The target is D-alanyl carrier protein 1 from Lactiplantibacillus plantarum.

Target sequence: MTMDDTKATVLSILADLTGEDVSSNMDVNLFDEGILDSMGSVQLLLELQNQLGIEVPVSEFQRSEWDTPAKIVAKVENLQ

Starting minibinder sequence: SPVREAEAEAIIAELRRERPGVVRGLRLFESAEEARRFFYEVAPGGDVSPRVIEAMAREAGRLARERRRRENQ

Predicted starting complex, target first:
Amino acid sequence: MTMDDTKATVLSILADLTGEDVSSNMDVNLFDEGILDSMGSVQLLLELQNQLGIEVPVSEFQRSEWDTPAKIVAKVENLQ
Amino acid sequence: SPVREAEAEAIIAELRRERPGVVRGLRLFESAEEARRFFYEVAPGGDVSPRVIEAMAREAGRLARERRRRENQ
């Protein structure tokens, strides 16, 4: 899978779980704006594994490092 | 208990409607204990009620047992 395909997939997962098109606001803080909560984080990590085969170590899931669409895409690209 | 079982089933039914990605992901675990450990690590501090976490872990364990049963038929 290419990096463009990876980014598109991550943004699709985020859109499905948040109900918002996050691609227009790649730097929005998803937790501060109430767009993503703890159950949304669970869903995100499980969908990343289901759709991309990426297993995120739970010790690496720090909210401050996963709080914008841009950061999430970068994390996923680094874990591939 | 029958009351706690019915409550857990109702929680999963609601999650299937509201968070289908979570319910899909319950198949990724090999046991209720593995799922419970994951949920408490990702959602620490009580942001998700223990009833919900236990319902999710129970369902993950059920799915894992059902998969093993089918593999043995």

All structures and effects described here are computational predictions, judged at the binding interface, and none has been measured.

## Trial 1: Asparagine at 43, isoleucine at 48

The binder mutations A43->N/V48->I/R51->E/N72->Q are predicted to be slightly deleterious, so the starting design remains the baseline. N43 makes a hydrogen bond to target S38, which alanine only grazed, and I48 reaches S38 while keeping valine's contact with target M39. Positions 51 and 72 lie away from the interface.

Meanwhile, binder D47 loses its salt bridge to target R63 and sits near the like-charged target D37. That electrostatic cost may outweigh the gains, though no single mutation can be blamed.

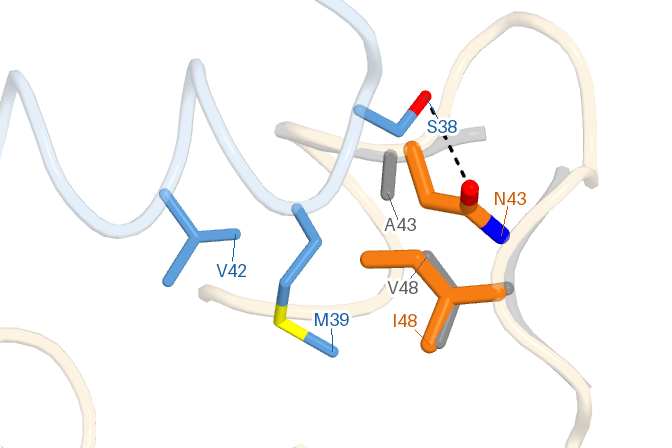
V48->I and A43->N beside target S38, M39 and V42, with old side chains in gray, new ones in orange and target residues in blue. Each close-up shows one of several predicted models, with close polar atoms joined by dashes; the text goes by what most predictions agree on, which may be fewer bonds.

## Trial 2: Rearranging acidic side chains

E41->D/P44->E/S49->D/A64->V is predicted to be neutral, and the baseline stays. In the binder's third helix, the shorter D41 still rests against target V58. The other mutated positions have no lasting target contact before or after, which probably explains why so little changes.

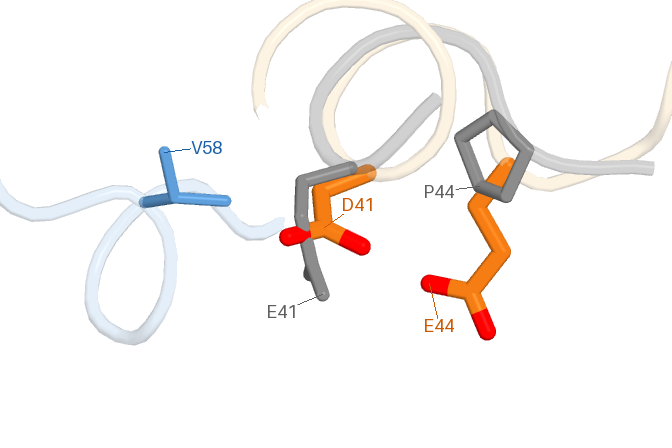
E41->D and P44->E, shown with target V58.

## Trial 3: Two valines become isoleucines

With V3->I/V48->I, the modelled interaction gets stronger, and this design becomes the baseline. Both are loop positions, but only 48 meets the target. Isoleucine's extra carbon lets it lie against target S38 as well as M39, making it the likelier source of the gain. The same mutation appears in trial 1, where its companions may have masked a benefit.

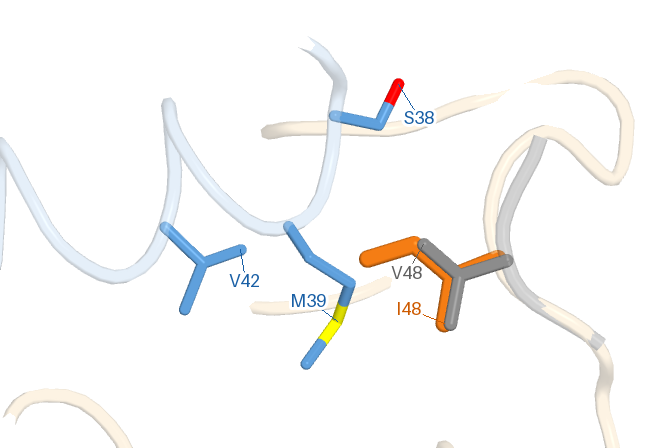
V48->I next to target S38, M39 and V42.

## Trial 4: Threonine at 24, phenylalanine at 48

R24->T/I48->F is predicted to be harmful and is not kept. In the second helix, T24 trades arginine's salt bridge with target E47 for a contact with target L46. The ring of F48 spans target S38 and M39 and extends to D37.

The binder shifts, and its L28 leaves target Q49 and N50. Either the lost charge pair or the bulk of the ring could be responsible.

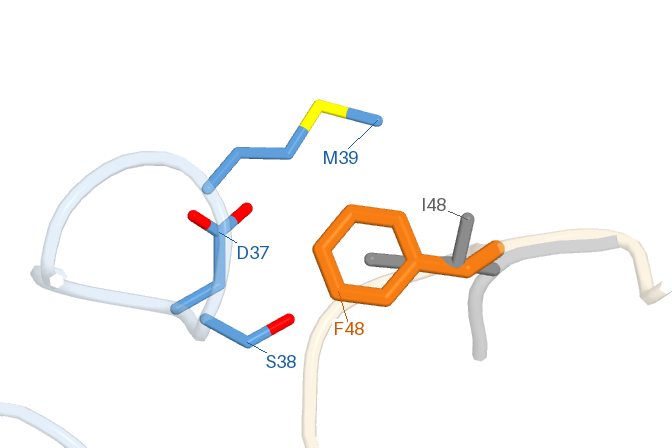
I48->F with target D37, S38 and M39, the old binder overlaid on the new pose.

## Trial 5: Leucine at 21, methionine at 48

The G21->L/I48->M variant is expected to be a much weaker binder, so the baseline holds. L21, in the second helix, leans on target Q43, which glycine hardly reached. M48 touches target S38 and M39 just as isoleucine did.

Elsewhere, binder V22 loses target V42, and binder E34 comes close to another acid, target E55. Flexible methionine may fit less snugly than branched isoleucine, but the contacts at the mutated sites do not explain so large a drop.

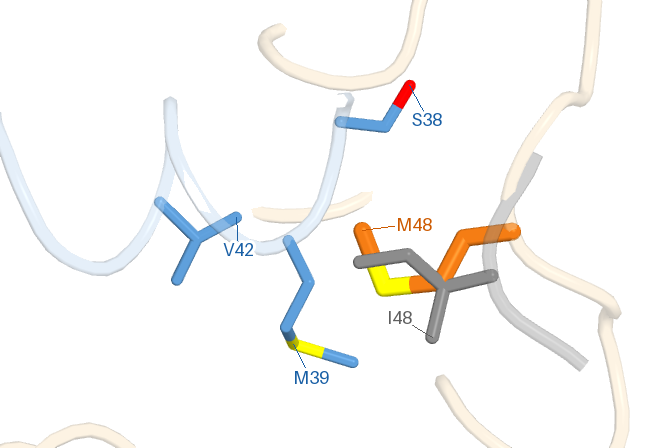
I48->M alongside target S38, M39 and V42.

## Trial 6: Asparagine at 21, phenylalanine at 56

G21->N/M56->F is predicted to be harmless but no improvement, leaving the baseline unchanged. N21 meets target Q43, and F56, in the fourth helix, takes over methionine's contact with target M39. As the binder moves, its R19 and R24 lose their salt bridges, while its L15 and L28 gain target M39 and L45, respectively. These changes may roughly cancel.

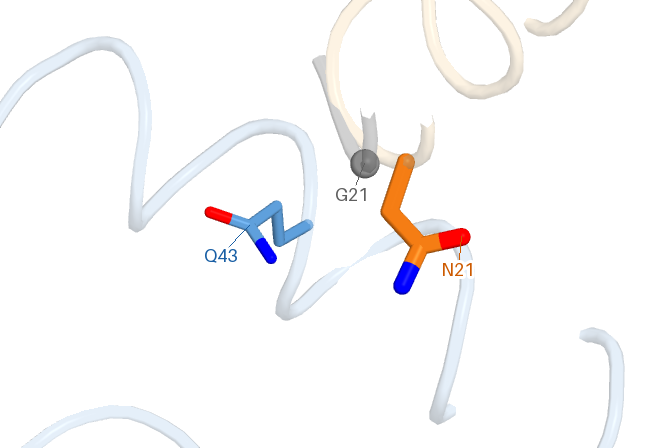
G21->N and target Q43, with the old binder superimposed on the new pose.

## Trial 7: Alanine at 25, glutamate at 65

G25->A/R65->E is predicted to be beneficial, and both mutations enter the baseline. Glycine at 25 only brushed target L46 and N50, whereas alanine sets a methyl group against target V42 and L46. Position 65 stays off the interface.

Alanine plausibly fills a small hydrophobic gap, and it also favors a helix more than glycine does. The binder resettles, with its L15 on target M39 and its R19 hydrogen bonding to target Q43, although its R24 gives up the salt bridge to target E47.

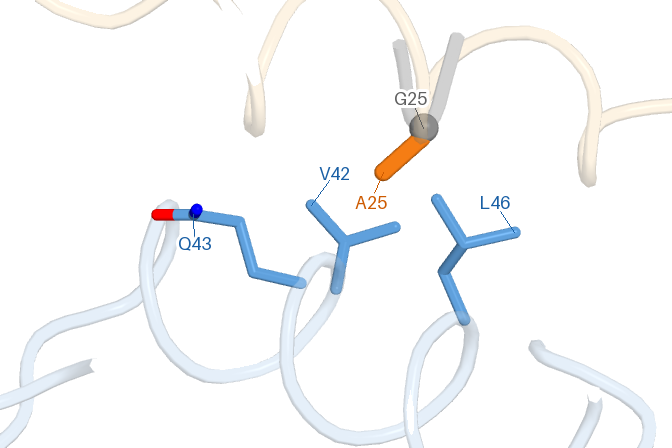
G25->A among target V42, Q43 and L46, the old binder overlaid on the new pose.

## Trial 8: Isoleucine at 28, tyrosine at 38

L28->I/F38->Y leaves the modelled interaction about the same and is not carried forward. I28 keeps target L45 and V58 but loses L46. Y38 preserves the ring's contacts with target V42, V58 and F61, adds L45 and hydrogen bonds to S41. Binder D47, however, stops hydrogen bonding to target S38, which may offset the new polar contact.

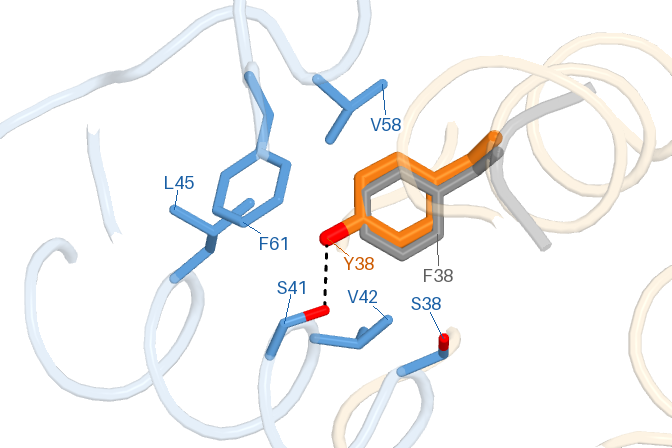
F38->Y with target S38, S41, V42, L45, V58 and F61.

## Trial 9: Glycine at 25, with three companions

The combination P2->S/A25->G/R37->A/A43->N is predicted to be deleterious, and the baseline stands. Without its methyl group, position 25 scarcely reaches target V42 and L46. N43 loses alanine's backbone hydrogen bond to target S38 and its contact with target F61. Positions 2 and 37 have no stable partner on the target, so the losses at 25 and 43 are the likelier causes.

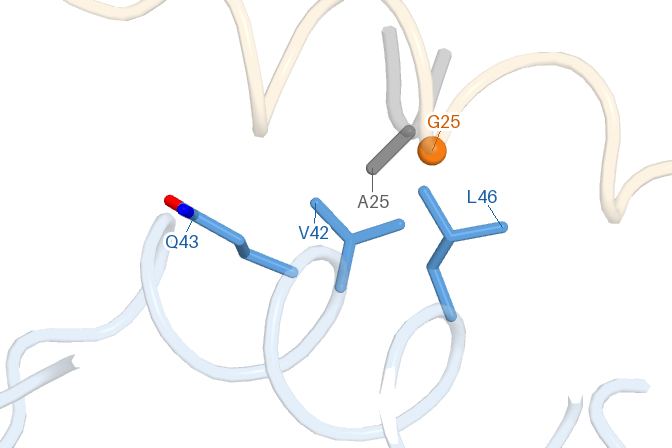
A25->G facing target V42, Q43 and L46.

## Trial 10: Polar residues at 21 and 22

The modelled interaction gets weaker with G21->H/V22->T, so neither mutation stays. H21 lies against target Q43, and T22 hydrogen bonds to it while retaining valine's contact with target M39.

Binder R19 loses its own bond to Q43, so the target's glutamine has simply changed partners. Threonine's hydroxyl may also suit the neighboring methionine less well than valine's methyl, though its effect cannot be separated from the histidine's.

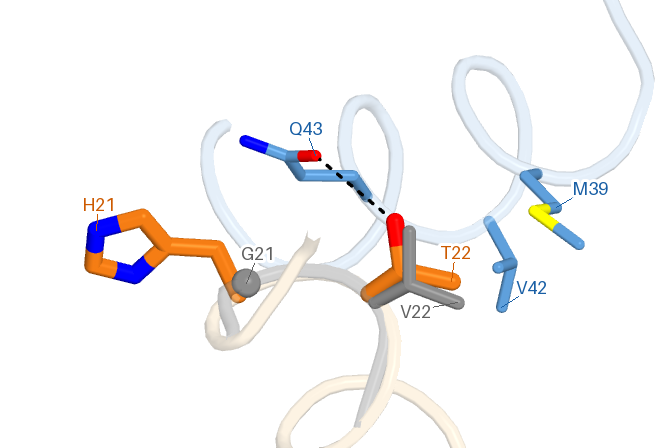
V22->T and G21->H near target M39, V42 and Q43.

## Trial 11: Tryptophan at 19, threonine at 21

R19->W/G21->T is expected to give a weaker binder than the baseline and is dropped. From its loop, R19 forms a salt bridge with target D37, lies along M39 and hydrogen bonds to Q43. Tryptophan keeps only the M39 contact. T21 now touches target Q43, but apparently cannot make up for arginine's polar interactions.

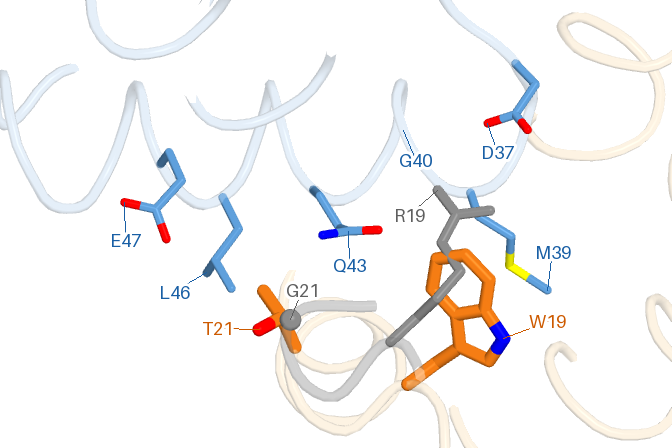
R19->W and G21->T with target D37, M39, G40, Q43, L46 and E47.

## Trial 12: Glycine at 25, a charge reversal at 27

A25->G/R27->E is predicted to be harmful, and the baseline is retained. Glycine again leaves target V42 and L46 with little to touch at position 25. Further along the second helix, R27 donates hydrogen bonds to target Q49 and N50, while the shorter, acidic E27 finds no consistent partner. Both mutations remove contacts, so both may contribute.

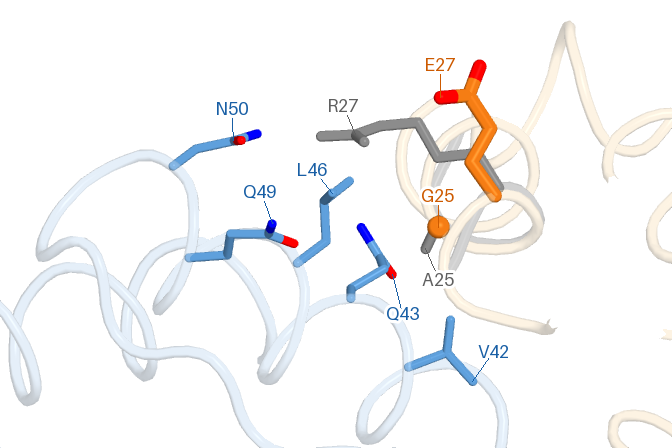
A25->G and R27->E opposite target V42, Q43, L46, Q49 and N50.

## Trial 13: Aliphatic residues at 19 and 21

R19->L/G21->I is predicted to be deleterious and is left out of the baseline. Leucine cannot reproduce arginine's bonds to target D37 and Q43, and it only skims M39. I21 gains contact with target Q43, while binder L15 slips off target M39. Together with trial 11, this suggests that hydrophobicity alone is not enough at 19, although both trials also alter 21.

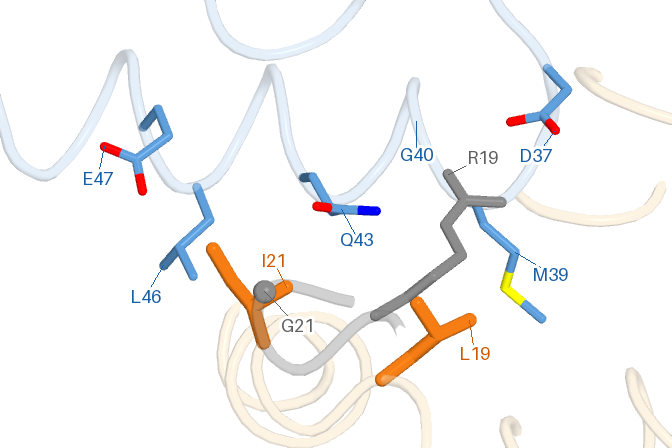
R19->L and G21->I with target D37, M39, G40, Q43, L46 and E47.

## Trial 14: In and around the third helix

With F29->L/E34->W/F39->L/V42->R, the modelled interaction gets much weaker, and the baseline stays. L29 touches target L46 in place of V42 and V58, W34 loses target V58, and L39 keeps target V42 but not S38. Binder R42 leaves target F61 for L45, E55 and V56, hydrogen bonding to the V56 backbone.

The pose changes, and binder A25 parts from target V42. Removing aromatic rings while adding a charge probably disrupts the fit to this hydrophobic surface.

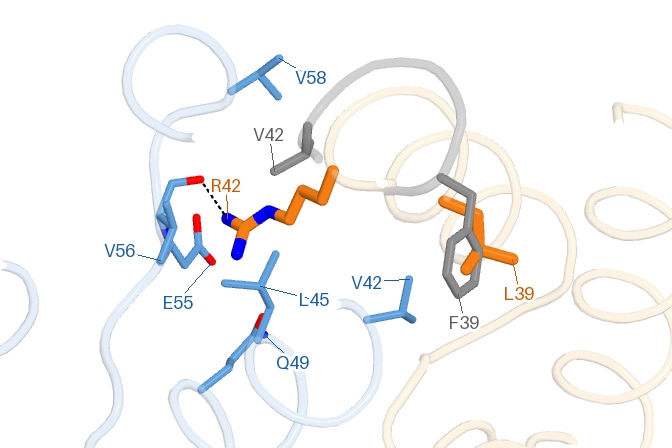
V42->R and F39->L with target V42, L45, Q49, E55, V56 and V58, the old binder superimposed on the new pose.

## Trial 15: Two histidines, a tryptophan and a valine

R19->H/F38->H/V42->W/D47->V is predicted to be strongly deleterious and is not adopted. H19 keeps target M39 but loses the bonds to D37 and Q43. V47 gives up aspartate's hydrogen bonds to target S38, though it also removes a like charge near D37.

H38 retains phenylalanine's neighbors and adds a hydrogen bond to target S41, while W42 spreads across target F31, S38, S41, F61, Q62 and R63. This wider footprint seems unable to repay the lost polar bonds, and may itself crowd the site.

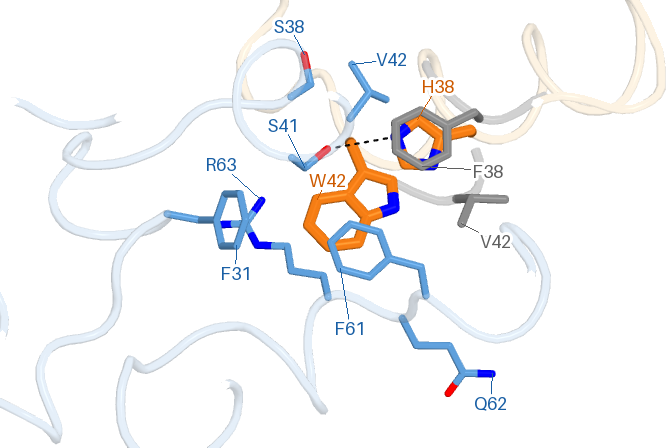
F38->H and V42->W with target F31, S38, S41, V42, F61, Q62 and R63.

## Trial 16: Position 44 and the fourth helix

P44->E/V52->I/M56->L/R58->Y is predicted to be slightly helpful and becomes the baseline. E44 loses proline's backbone hydrogen bond to target R63, and L56 has less contact with target M39 than methionine did. I52, like valine before it, only grazes M39, and Y58 stays off the target.

These local changes do not explain the gain. It may come from adjustments elsewhere, as binder L28, E34 and F38 pick up target Q49, S59 and L45, respectively.

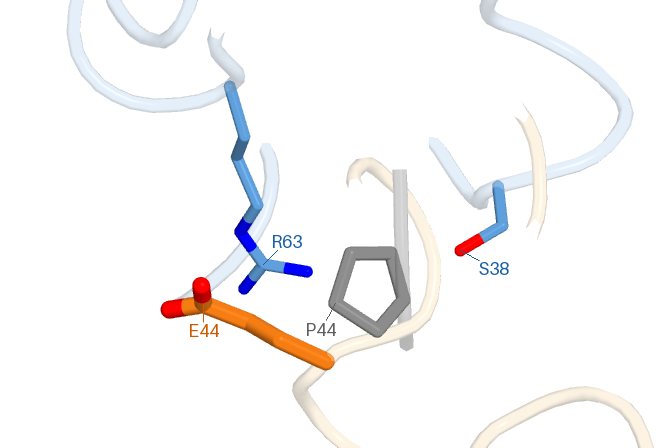
P44->E beside target S38 and R63.

## What this target wants from a binder

The best design overall is that of trial 16, which is expected to be a much stronger binder than the start. It carries V3->I/G25->A/P44->E/V48->I/V52->I/M56->L/R58->Y/R65->E.

Final sequence: SPIREAEAEAIIAELRRERPGVVRALRLFESAEEARRFFYEVAEGGDISPRIIEALAYEAGRLAEERRRRENQ

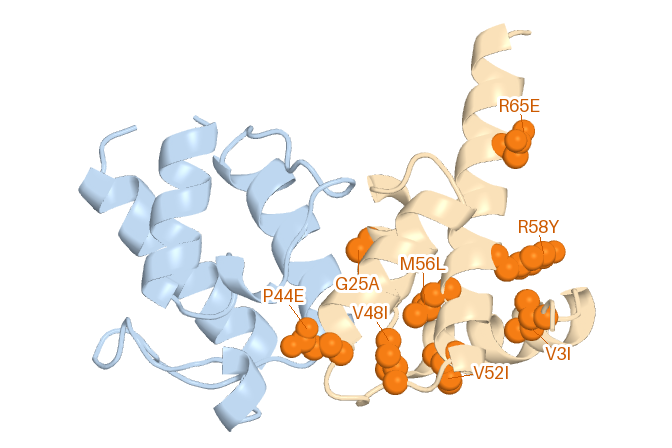
The whole final complex, with the target in pale blue, the binder in pale orange and side chains that differ from the start as orange spheres.

The predictions favor a closely fitted hydrophobic face. Binder L15, V22 and I48 gather around target M39, while binder A25, L28, F29, F38 and F39 cover the patch formed by target V42, L45, L46, V58 and F61. The binder's own V42 sits against target F31, S38 and F61. The best-supported choices are alanine at 25 and isoleucine at 48, with aromatic rings retained at 29, 38 and 39 and compact valines at 22 and 42.

Around that face, the predictions favor arginine at 19 to pair with target D37 and aspartate at 47 to hydrogen bond with target S38. Binder R37 and E41 add hydrogen bonds to the backbone of target S59 and R63.

They disfavor designs with glycine at 25, phenylalanine or methionine at 48, glutamate at 27, arginine or tryptophan at 42, or a replacement for R19. No variant with a larger residue at 21 improves on its baseline. Because every trial combines mutations, these preferences are inferences, but together they suggest that small additions to an existing fit suit this target better than bulky replacements.